The target is a DapH/DapD/GlmU-related protein from Algoriphagus, possibly a single domain of it: MKEDIHQFQFDVFPFSFLGPKTQIGTGVLINTRASVHHESTVGEFSEIGPGAMLLGASKIGKKCRIGAGAVILPGVELGDEVIVGAGAVVTKSFLEKEW

The starting binder is a nanobody (VHH): DVQLVESGGGLVQAGGSLRLSCAASGFPFSTSAMYWGRQAPGKGREWVSGIDAGGFVTAYASSVKGRFTISRDNAKNTLYLQMNNLKPEDTALYYCVKDKSDDPYGRYYNGDDDYWGQGTQVTVSS

The predicted pose of the binder on its target:
């Protein structure tokens, strides 16, 4: 059986951290010193800014922009195409409404 | 009583700009997520943009991203939508919407429980 090479289809810059059981989508950028803690999910083509922290079990949708130094608290869920300002502390989930 | 009063709509040519305002009262505005919705003729209500209570988290429907900017001034209890490069398909009644799901534990319900203003008409001619 040929060895399957699991190619990461996302970029991880120096001093960043990816915890166990994280799920990182295609085209994601994880910038310098960003951390994605255990069981967190980052949707395709999202950008995790320098020094940003996605705390345990947080869920980030597709095409999000997480500002430099932002902190996403444990279990917080952000929908698709969400923009988080630099240095923000996000304590509540923010999802696209369906009406 | 929650009151949401939209203004700033009007008739504009394609490529033009408008800035919508929503004056909010009857609740602690600074603790509520706020949204813009719209309803085009003959269509259902469409989510356009949202902003969290602090103004640090924003999101946009793909059809308006890069053209519209949501903002808020918590000192003036006012929500804004800056609309640039308007297209005929942006023609709709635009609503200010207050998020009913302010629960600190993250629970929320479908938009039937949200508070809606009366709307301001935006008409984009070609």
């Amino acid at each position: 059986m040929k060895e399957d090479i699991h190619q990461f289809q996302f970029d991880v810059f120096p001093f960043s951290f990816l915890g166990p059981k994280t799920q990182i989508g295609t085209g994601v950028l994880i910038n310098t010193r960003a951390s994605v803690h255990h069981e967190s999910t980052v949707g395709e083509f999202s950008e995790i800014g320098p020094g940003a922290m996605l705390l345990g079990a947080s869920k980030i949708g597709k095409k999000c922009r997480i500002g430099a130094g932002a902190v996403i608290l444990p279990g917080v869920e952000l929908g698709d195409e969400v923009i988080v300002g630099a240095g923000a502390v996000v304590t509540k989930s923010f999802l696209e409404k369906e009406w | 009583d929650v009151q949401l009063v939209e203004s700033g709509g009007g008739l504009v040519q394609a490529g033009g700009s408008l800035r919508l305002s929503c004056a909010a009262s009857g609740f602690p505005f600074s603790t509520s997520a706020m949204y813009w919705g719209r309803q085009a003729p003959g269509k259902g209500r469409e989510w356009v943009s949202g902003i969290d209570a602090g103004g640090f988290v924003t999101a946009y429907a793909s059809s308006v991203k890069g053209r519209f900017t949501i903002s808020r001034d918590n000192a003036k209890n006012t929500l804004y939508l800056q609309m640039n490069n308007l297209k005929p398909e942006d023609t709709a009644l635009y609503y200010c919407v207050k998020d009913k799901s302010d629960d600190p534990y993250g629970r929320y319900y479908n938009g039937d429980d949200d508070y809606w203003g009366q709307g301001t008409q935006v008409t984009v001619s070609s």

The site spans loops near the target's C-terminus, mainly E81 to W99; both chains are numbered sequentially, without an antibody scheme. The binder's CDR2 lies along the target backbone, where F56 and T58 hydrogen-bond to target G85 and I83, and binder V57 rests on target V84, V90 and F94. Binder Y35, W47, V97 and W116 gather around target W99, while binder D99 and D114 form salt bridges with target K97.

All structures and outcomes here are computed, so binding is predicted from a model's scoring of the interface and never measured. Each trial is compared with the working design, the best so far.

## Trial 1: positions 108 and 111

With Y108→T/G111→S, predicted affinity increases. In CDR3, Y108 has no stable contact, whereas threonine brushes target L95 and K97. G111 only grazes target E98 and W99, but serine hydrogen-bonds to the E98 backbone. Small polar residues may fit well against this stretch, though neither can be credited alone. Both enter the working design.

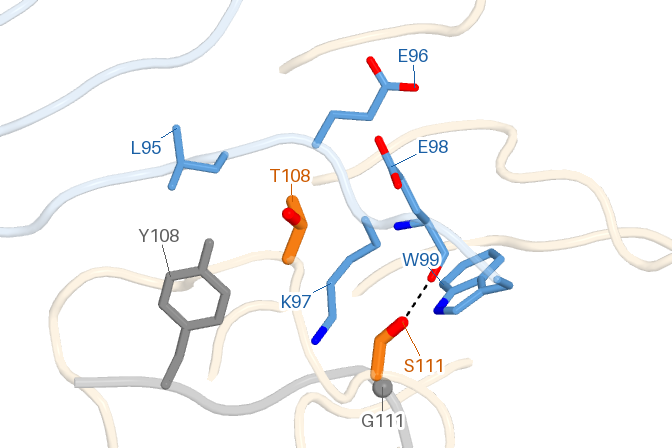
G111→S and Y108→T beside target L95 to W99, with old side chains gray, new ones orange and target residues blue. The close-ups each come from a single predicted structure, whose polar contacts are dashed; the discussion ignores those that don't recur across predictions.

## Trial 2: positions 58 and 106

The predicted effect of T58→I/G106→W is strongly negative. T58 normally bonds backbone to backbone with target I83, and G106 sits lightly against target S93 and L95. The variant cannot be placed reliably on the target, so its contacts are unknown. A large indole in place of glycine may be hard to accommodate.

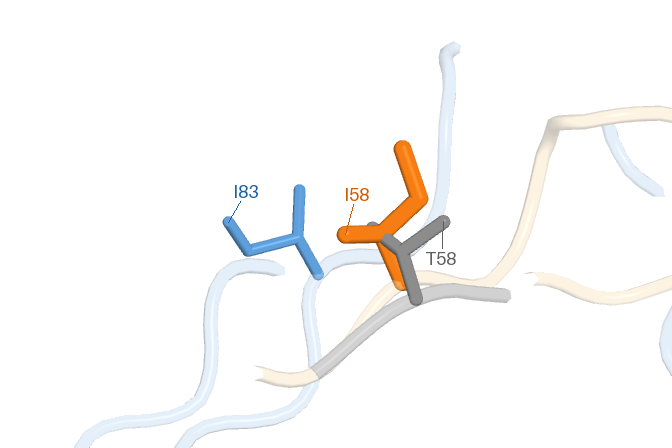
T58→I beside target I83.

## Trial 3: positions 50, 105, 107 and 111

G50→M/Y105→N/R107→Y/S111→W is far inferior by the score, and no dependable complex emerges. In the working design, G50, Y105 and R107 skim the target's S93 to L95 stretch, and S111 bonds to the target E98 backbone. Bulk at 50 or 111 could crowd the interface, but the cause cannot be isolated.

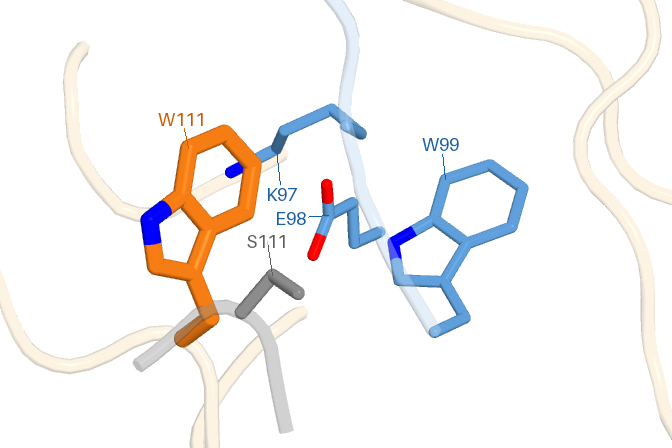
S111→W overlaid on the working design's pose, near target K97, E98 and W99.

## Trial 4: positions 56, 104, 105 and 108

F56→L/P104→E/Y105→G/T108→Y leaves predicted affinity essentially unchanged. Leucine keeps phenylalanine's backbone bond to target G85 and its packing on A88, so these contacts need no aromatic ring. E104 and G105 touch the target only lightly, around K92. Y108 now packs against target L95 and E96, but binder W47 loses target K97. Gains and losses may cancel, and the working design stays.

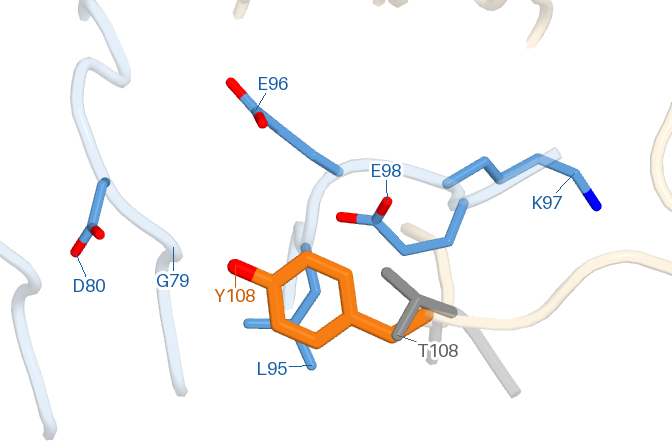
T108→Y with target G79, D80 and L95 to E98.

## Trial 5: positions 50 and 105

Predicted affinity decreases sharply with G50→Y/Y105→H, and the binder's placement becomes uncertain. Both original residues lie close to target F94 while making little contact. Glycine's value at 50 may be the room it leaves, which a tyrosine would take up.

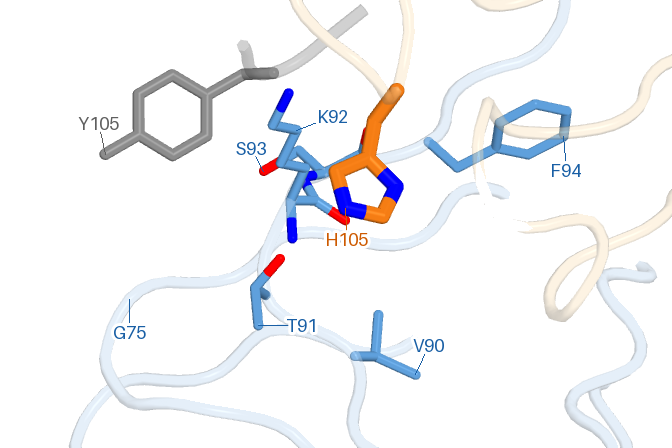
Y105→H overlaid on the working design's pose, near target G75 and V90 to F94.

## Trial 6: positions 50, 104, 108 and 114

For G50→F/P104→Q/T108→R/D114→Y, the predicted effect is strongly negative, with no trustworthy pose. G50 again grows beside target F94. Tyrosine cannot reproduce D114's salt bridge to target K97, and R108 could bring positive charge near that same lysine. Any of these might contribute; P104 has no stable contact to lose.

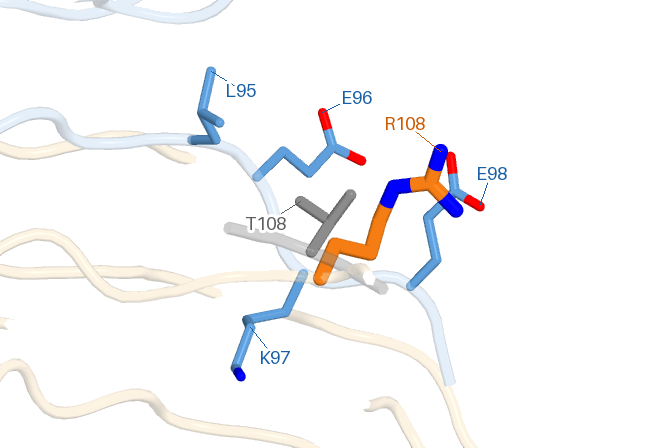
T108→R overlaid on the working design's pose, near target L95 to E98.

## Trial 7: positions 106 and 108

G106→W/T108→Y proves far inferior by the score. The original residues only skim the target around L95, and the variant finds no reliable position. Y108 is tolerated in trial 4, whereas W106 also appears in the steep drop of trial 2, making tryptophan the likelier cause.

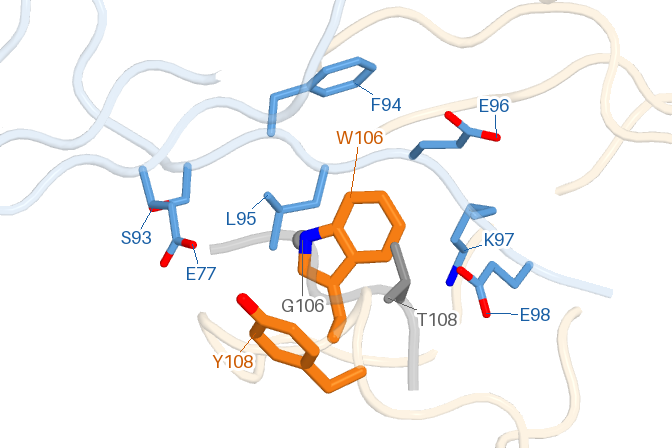
T108→Y and G106→W overlaid on the working design's pose, near target E77 and S93 to E98.

## Trial 8: positions 56 and 114

Predicted affinity decreases with F56→R/D114→E. Arginine preserves the contacts with target G85 and A88 and adds a hydrogen bond to the A86 backbone. E114 still bonds to target W99 but loses aspartate's salt bridge to K97. Elsewhere, binder A59 gains target F94 and binder Y60 loses target I83. The lost bridge is a plausible cause: keeping a charge may not suffice when an extra methylene moves it.

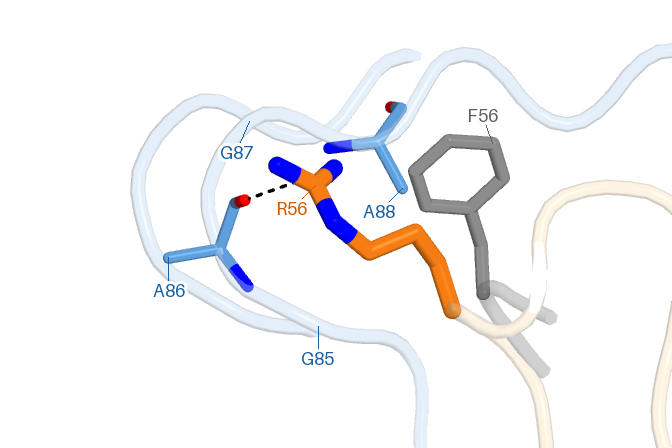
F56→R beside target G85 to A88.

## Trial 9: positions 58 and 109

T58→V/Y109→K has a positive predicted effect. Valine swaps threonine's hydroxyl for a methyl, retaining the backbone bond to target I83 while adding packing against it. Y109 has no lasting contact, but lysine, with its long aliphatic stem, lies against target L95. Both changes plausibly improve nonpolar contact, and both are carried forward.

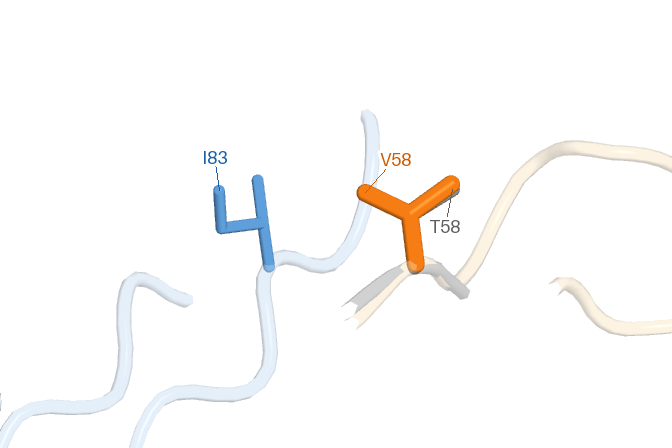
T58→V beside target I83.

## Trial 10: positions 58 and 108

V58→I/T108→M is inferior by the score. Isoleucine retains the backbone bond to target I83 but loses valine's packing, while neither threonine nor methionine at 108 holds a stable contact here. This suggests that position 58 rewards a particular shape more than added hydrophobicity.

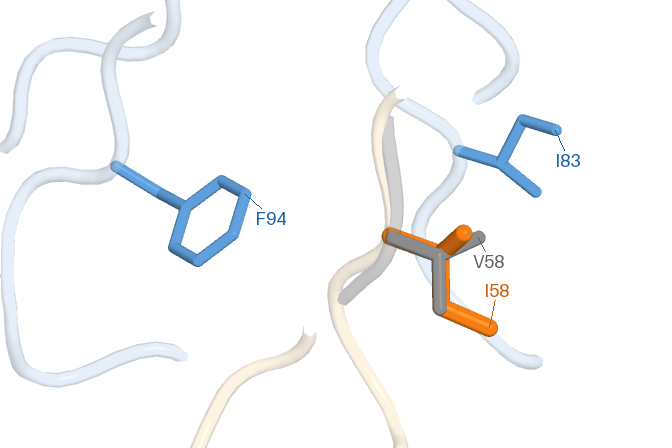
V58→I with target I83 and F94.

## Trial 11: positions 106 and 111

With G106→W/S111→G, predicted affinity decreases steeply. G106 merely grazes target L95, whereas W106 packs on target F94, and binder K65 gains packing on target E81. Position 111 makes only faint contact with either residue. These contacts do not explain the drop, but every W106 variant so far fares badly, perhaps because the loop must rearrange to fit it.

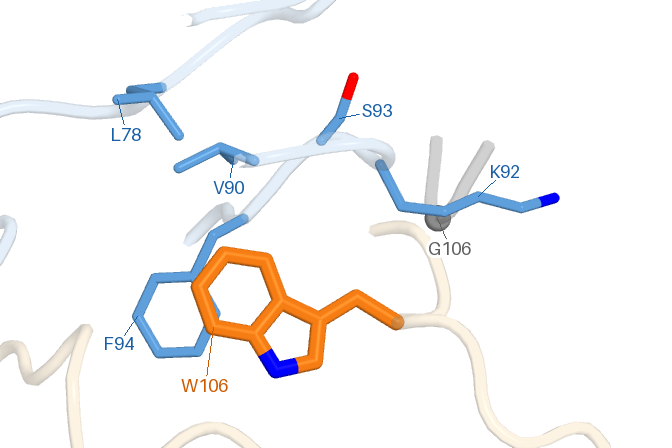
G106→W with the old binder overlaid on the new pose, near target L78, V90 and K92 to F94.

## Trial 12: positions 107 and 111

Predicted affinity increases with R107→P/S111→G. R107's faint contacts with target E77 and L95 give way to an equally faint one between proline and target S93. The larger changes occur nearby. G111 forms a backbone-to-backbone bond with target E98, binder K109 packs on E98 and makes a salt bridge with it, and the backbone of binder T108 bonds to target K97.

Proline restricts the backbone and glycine frees it, so together they may reshape CDR3 to follow the target. Both are kept. Since S111→G also occurs in trial 11, this result strengthens the case against W106.

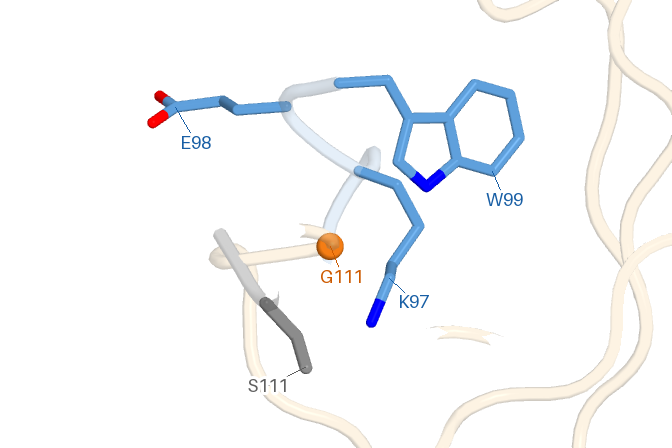
S111→G beside target K97, E98 and W99.

## Trial 13: positions 50 and 57

The predicted effect of G50→R/V57→P is strongly negative, and the complex cannot be modelled with confidence. V57 normally fills a hydrophobic patch of target V84, V90 and F94. Proline could distort the backbone between the hydrogen-bonding residues 56 and 58, while arginine adds bulk at 50, beside target F94.

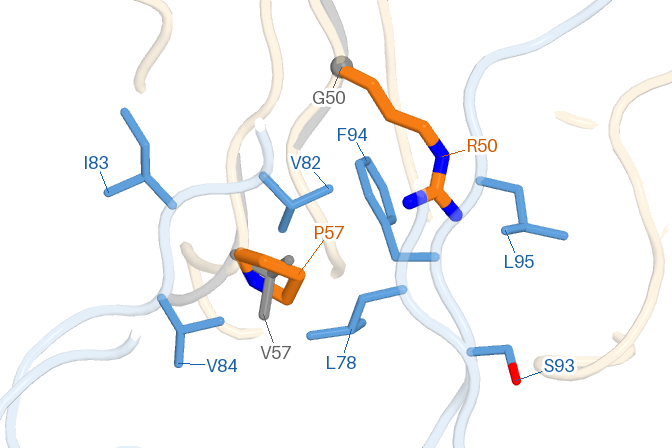
V57→P and G50→R overlaid on the working design's pose, near target L78, V82 to V84 and S93 to L95.

## Trial 14: positions 51 and 105

By the score, I51→G/Y105→W is inferior. Position 51 grazes target F94 either way. Y105 by now makes a backbone bond with target S93, but tryptophan only brushes T91 and S93; binder K65 gains packing on target E81. The lost bond may matter, as may the removal of an isoleucine that probably supports the binder's own fold.

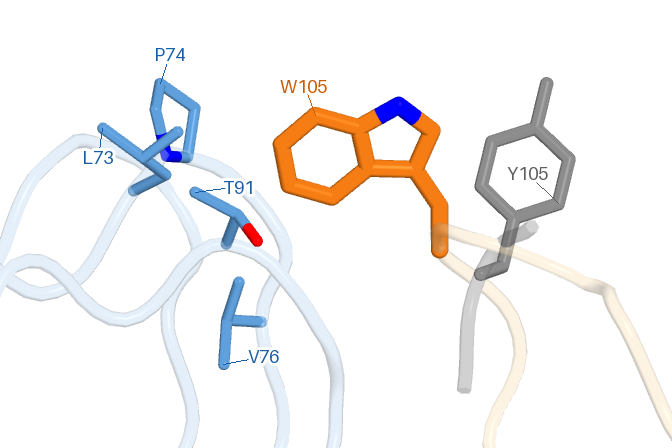
Y105→W near target L73, P74, V76 and T91.

## Trial 15: positions 50 and 56

G50→R/F56→L brings a large decrease in predicted affinity. L56 preserves its contacts, as in trial 4, which directs suspicion to arginine. R50 packs on target F94 and K97 and bonds to the L95 backbone, but places its positive charge near K97. Meanwhile binder Y35, W47 and V57 lose their packing on target F94, K97 and V90, respectively. A large residue at 50 seems to make contacts at its neighbours' expense.

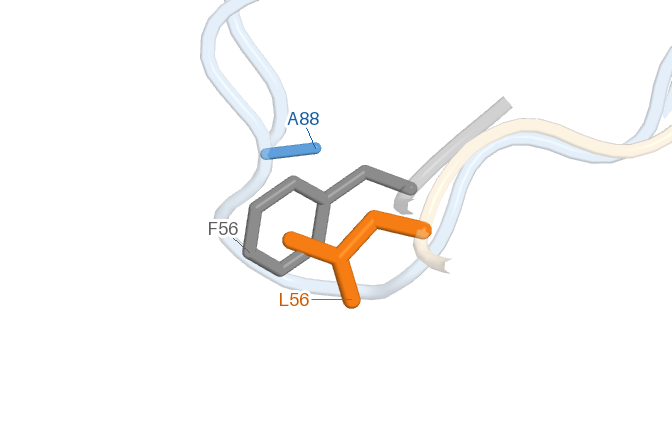
F56→L beside target A88.

## Trial 16: positions 35 and 56

Y35→Q/F56→W is much inferior by the score. In CDR1, glutamine keeps tyrosine's packing on target K97 and W99 but loses F94. W56 retains the old contacts and adds packing on target G85. Despite new packing by binder A59, K65 and Y105, binder K109 and G111 lose their hold on target E98. The Y35 ring may help seat the whole site, though W56 could share the blame.

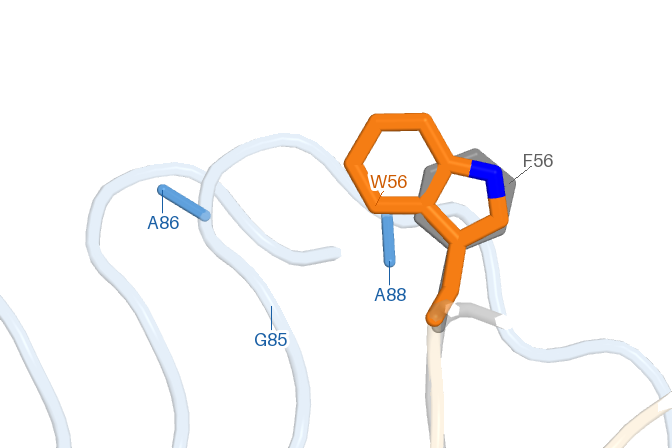
F56→W beside target G85, A86 and A88.

## Trial 17: positions 35 and 59

For Y35→D/A59→D, predicted affinity decreases greatly. D35 forms a salt bridge with target K97 but, like glutamine, loses F94. Binder D99 loses its own bridge to K97, binder T108 its bond to that lysine, and binder W47 its packing on target E96, although binder Y105 gains target K92. D59 rests on target V82 as alanine does, setting a charge against a nonpolar residue. The new salt bridge appears merely to replace an existing one, at the cost of aromatic packing.

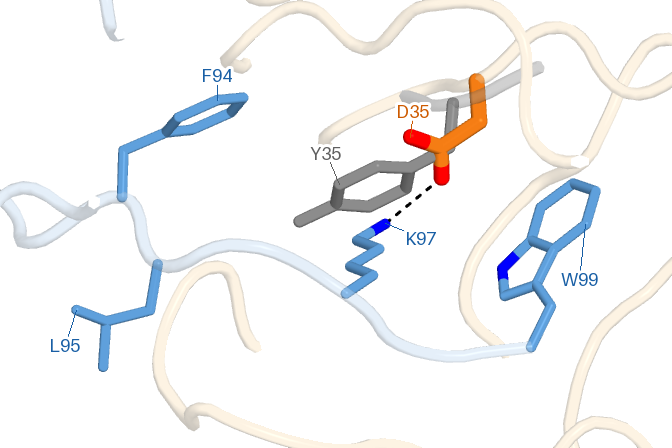
Y35→D with target F94, L95, K97 and W99.

## Trial 18: positions 54, 103, 105 and 106

The predicted effect of G54→S/D103→G/Y105→E/G106→E is positive. Position 54 remains without stable contact. D103 only grazes target K92, whereas G103 bonds to it through the backbone. E105 gives up tyrosine's backbone bond to target S93, but E106 hydrogen-bonds to S93 and packs on K92, both of which glycine only skims.

Flexible, acidic side chains may suit this polar, lysine-bearing stretch, although no salt bridge is seen. Position 106 can evidently hold more than glycine. All four substitutions are adopted, with their individual contributions unresolved.

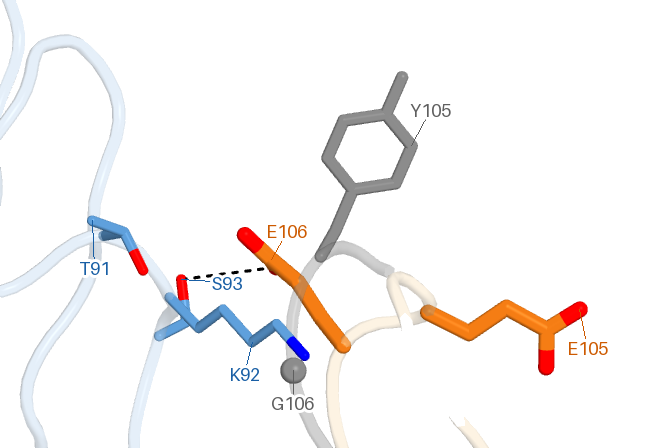
G106→E and Y105→E beside target T91, K92 and S93.

## Trial 19: positions 52, 104, 105 and 110

D52→I/P104→R/E105→Q/N110→I is far inferior by the score and yields no credible pose. In the working design, D52 packs on target F94, P104 and E105 lie near target K92, and N110 brushes target K97 and E98. Adding arginine and removing an acid near K92 could be electrostatically unfavorable, but either isoleucine might also disturb the fit.

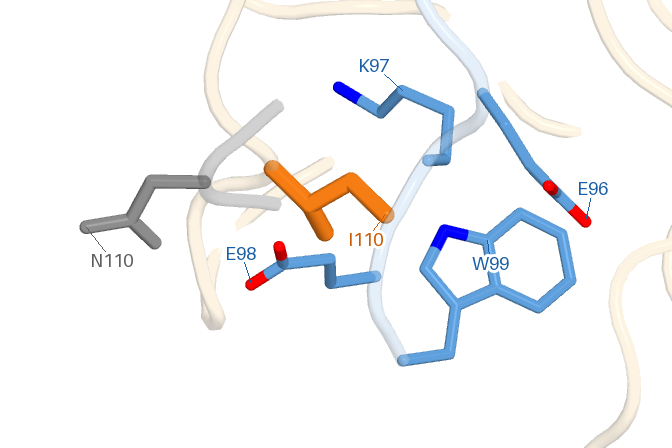
N110→I overlaid on the working design's pose, near target E96 to W99.

## What the predictions favor

The best design is the one from trial 18, with predicted affinity far above the start and a confidently modelled interface. It carries G54→S/T58→V/D103→G/Y105→E/G106→E/R107→P/Y108→T/Y109→K, with position 111 restored to glycine.

Its sequence is: DVQLVESGGGLVQAGGSLRLSCAASGFPFSTSAMYWGRQAPGKGREWVSGIDASGFVVAYASSVKGRFTISRDNAKNTLYLQMNNLKPEDTALYYCVKDKSDGPEEPTKNGDDDYWGQGTQVTVSS

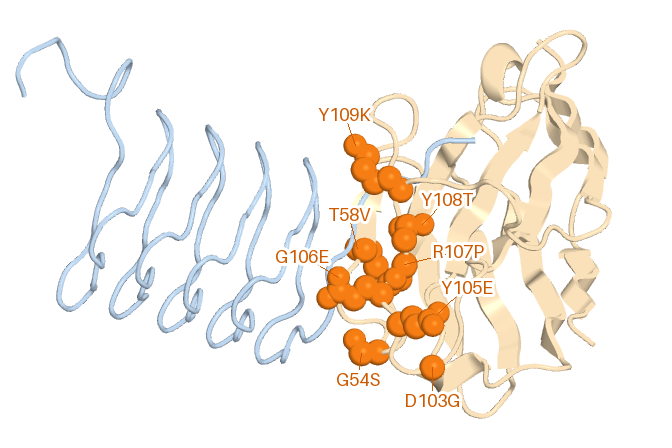
The final complex, with the target pale blue, the binder pale orange and side chains that differ from the start as orange spheres.

The predictions favor a CDR2 whose backbone pairs with target I83 and G85, with valine at 57 for the hydrophobic patch and valine at 58 for I83. Position 56 keeps its backbone bond with every side chain tried, though none is shown to beat phenylalanine. Around target F94, K97 and W99, they favor retaining binder Y35, W47, V97 and W116 for packing, and the short acids D99 and D114 for salt bridges to K97.

Most accepted changes lie in CDR3. The favored loop presents G103 and E106 to target K92 and S93, includes proline at 107, and uses T108, K109 and G111 to engage target K97 and E98 through backbone bonds and a complementary charge.

The predictions argue against bulky residues at 50, tryptophan at 106, isoleucine at 58, and replacing Y35 or D114, although each is tested only alongside other substitutions. On this target, a new contact seems most useful when it leaves the existing packing and salt bridges in place.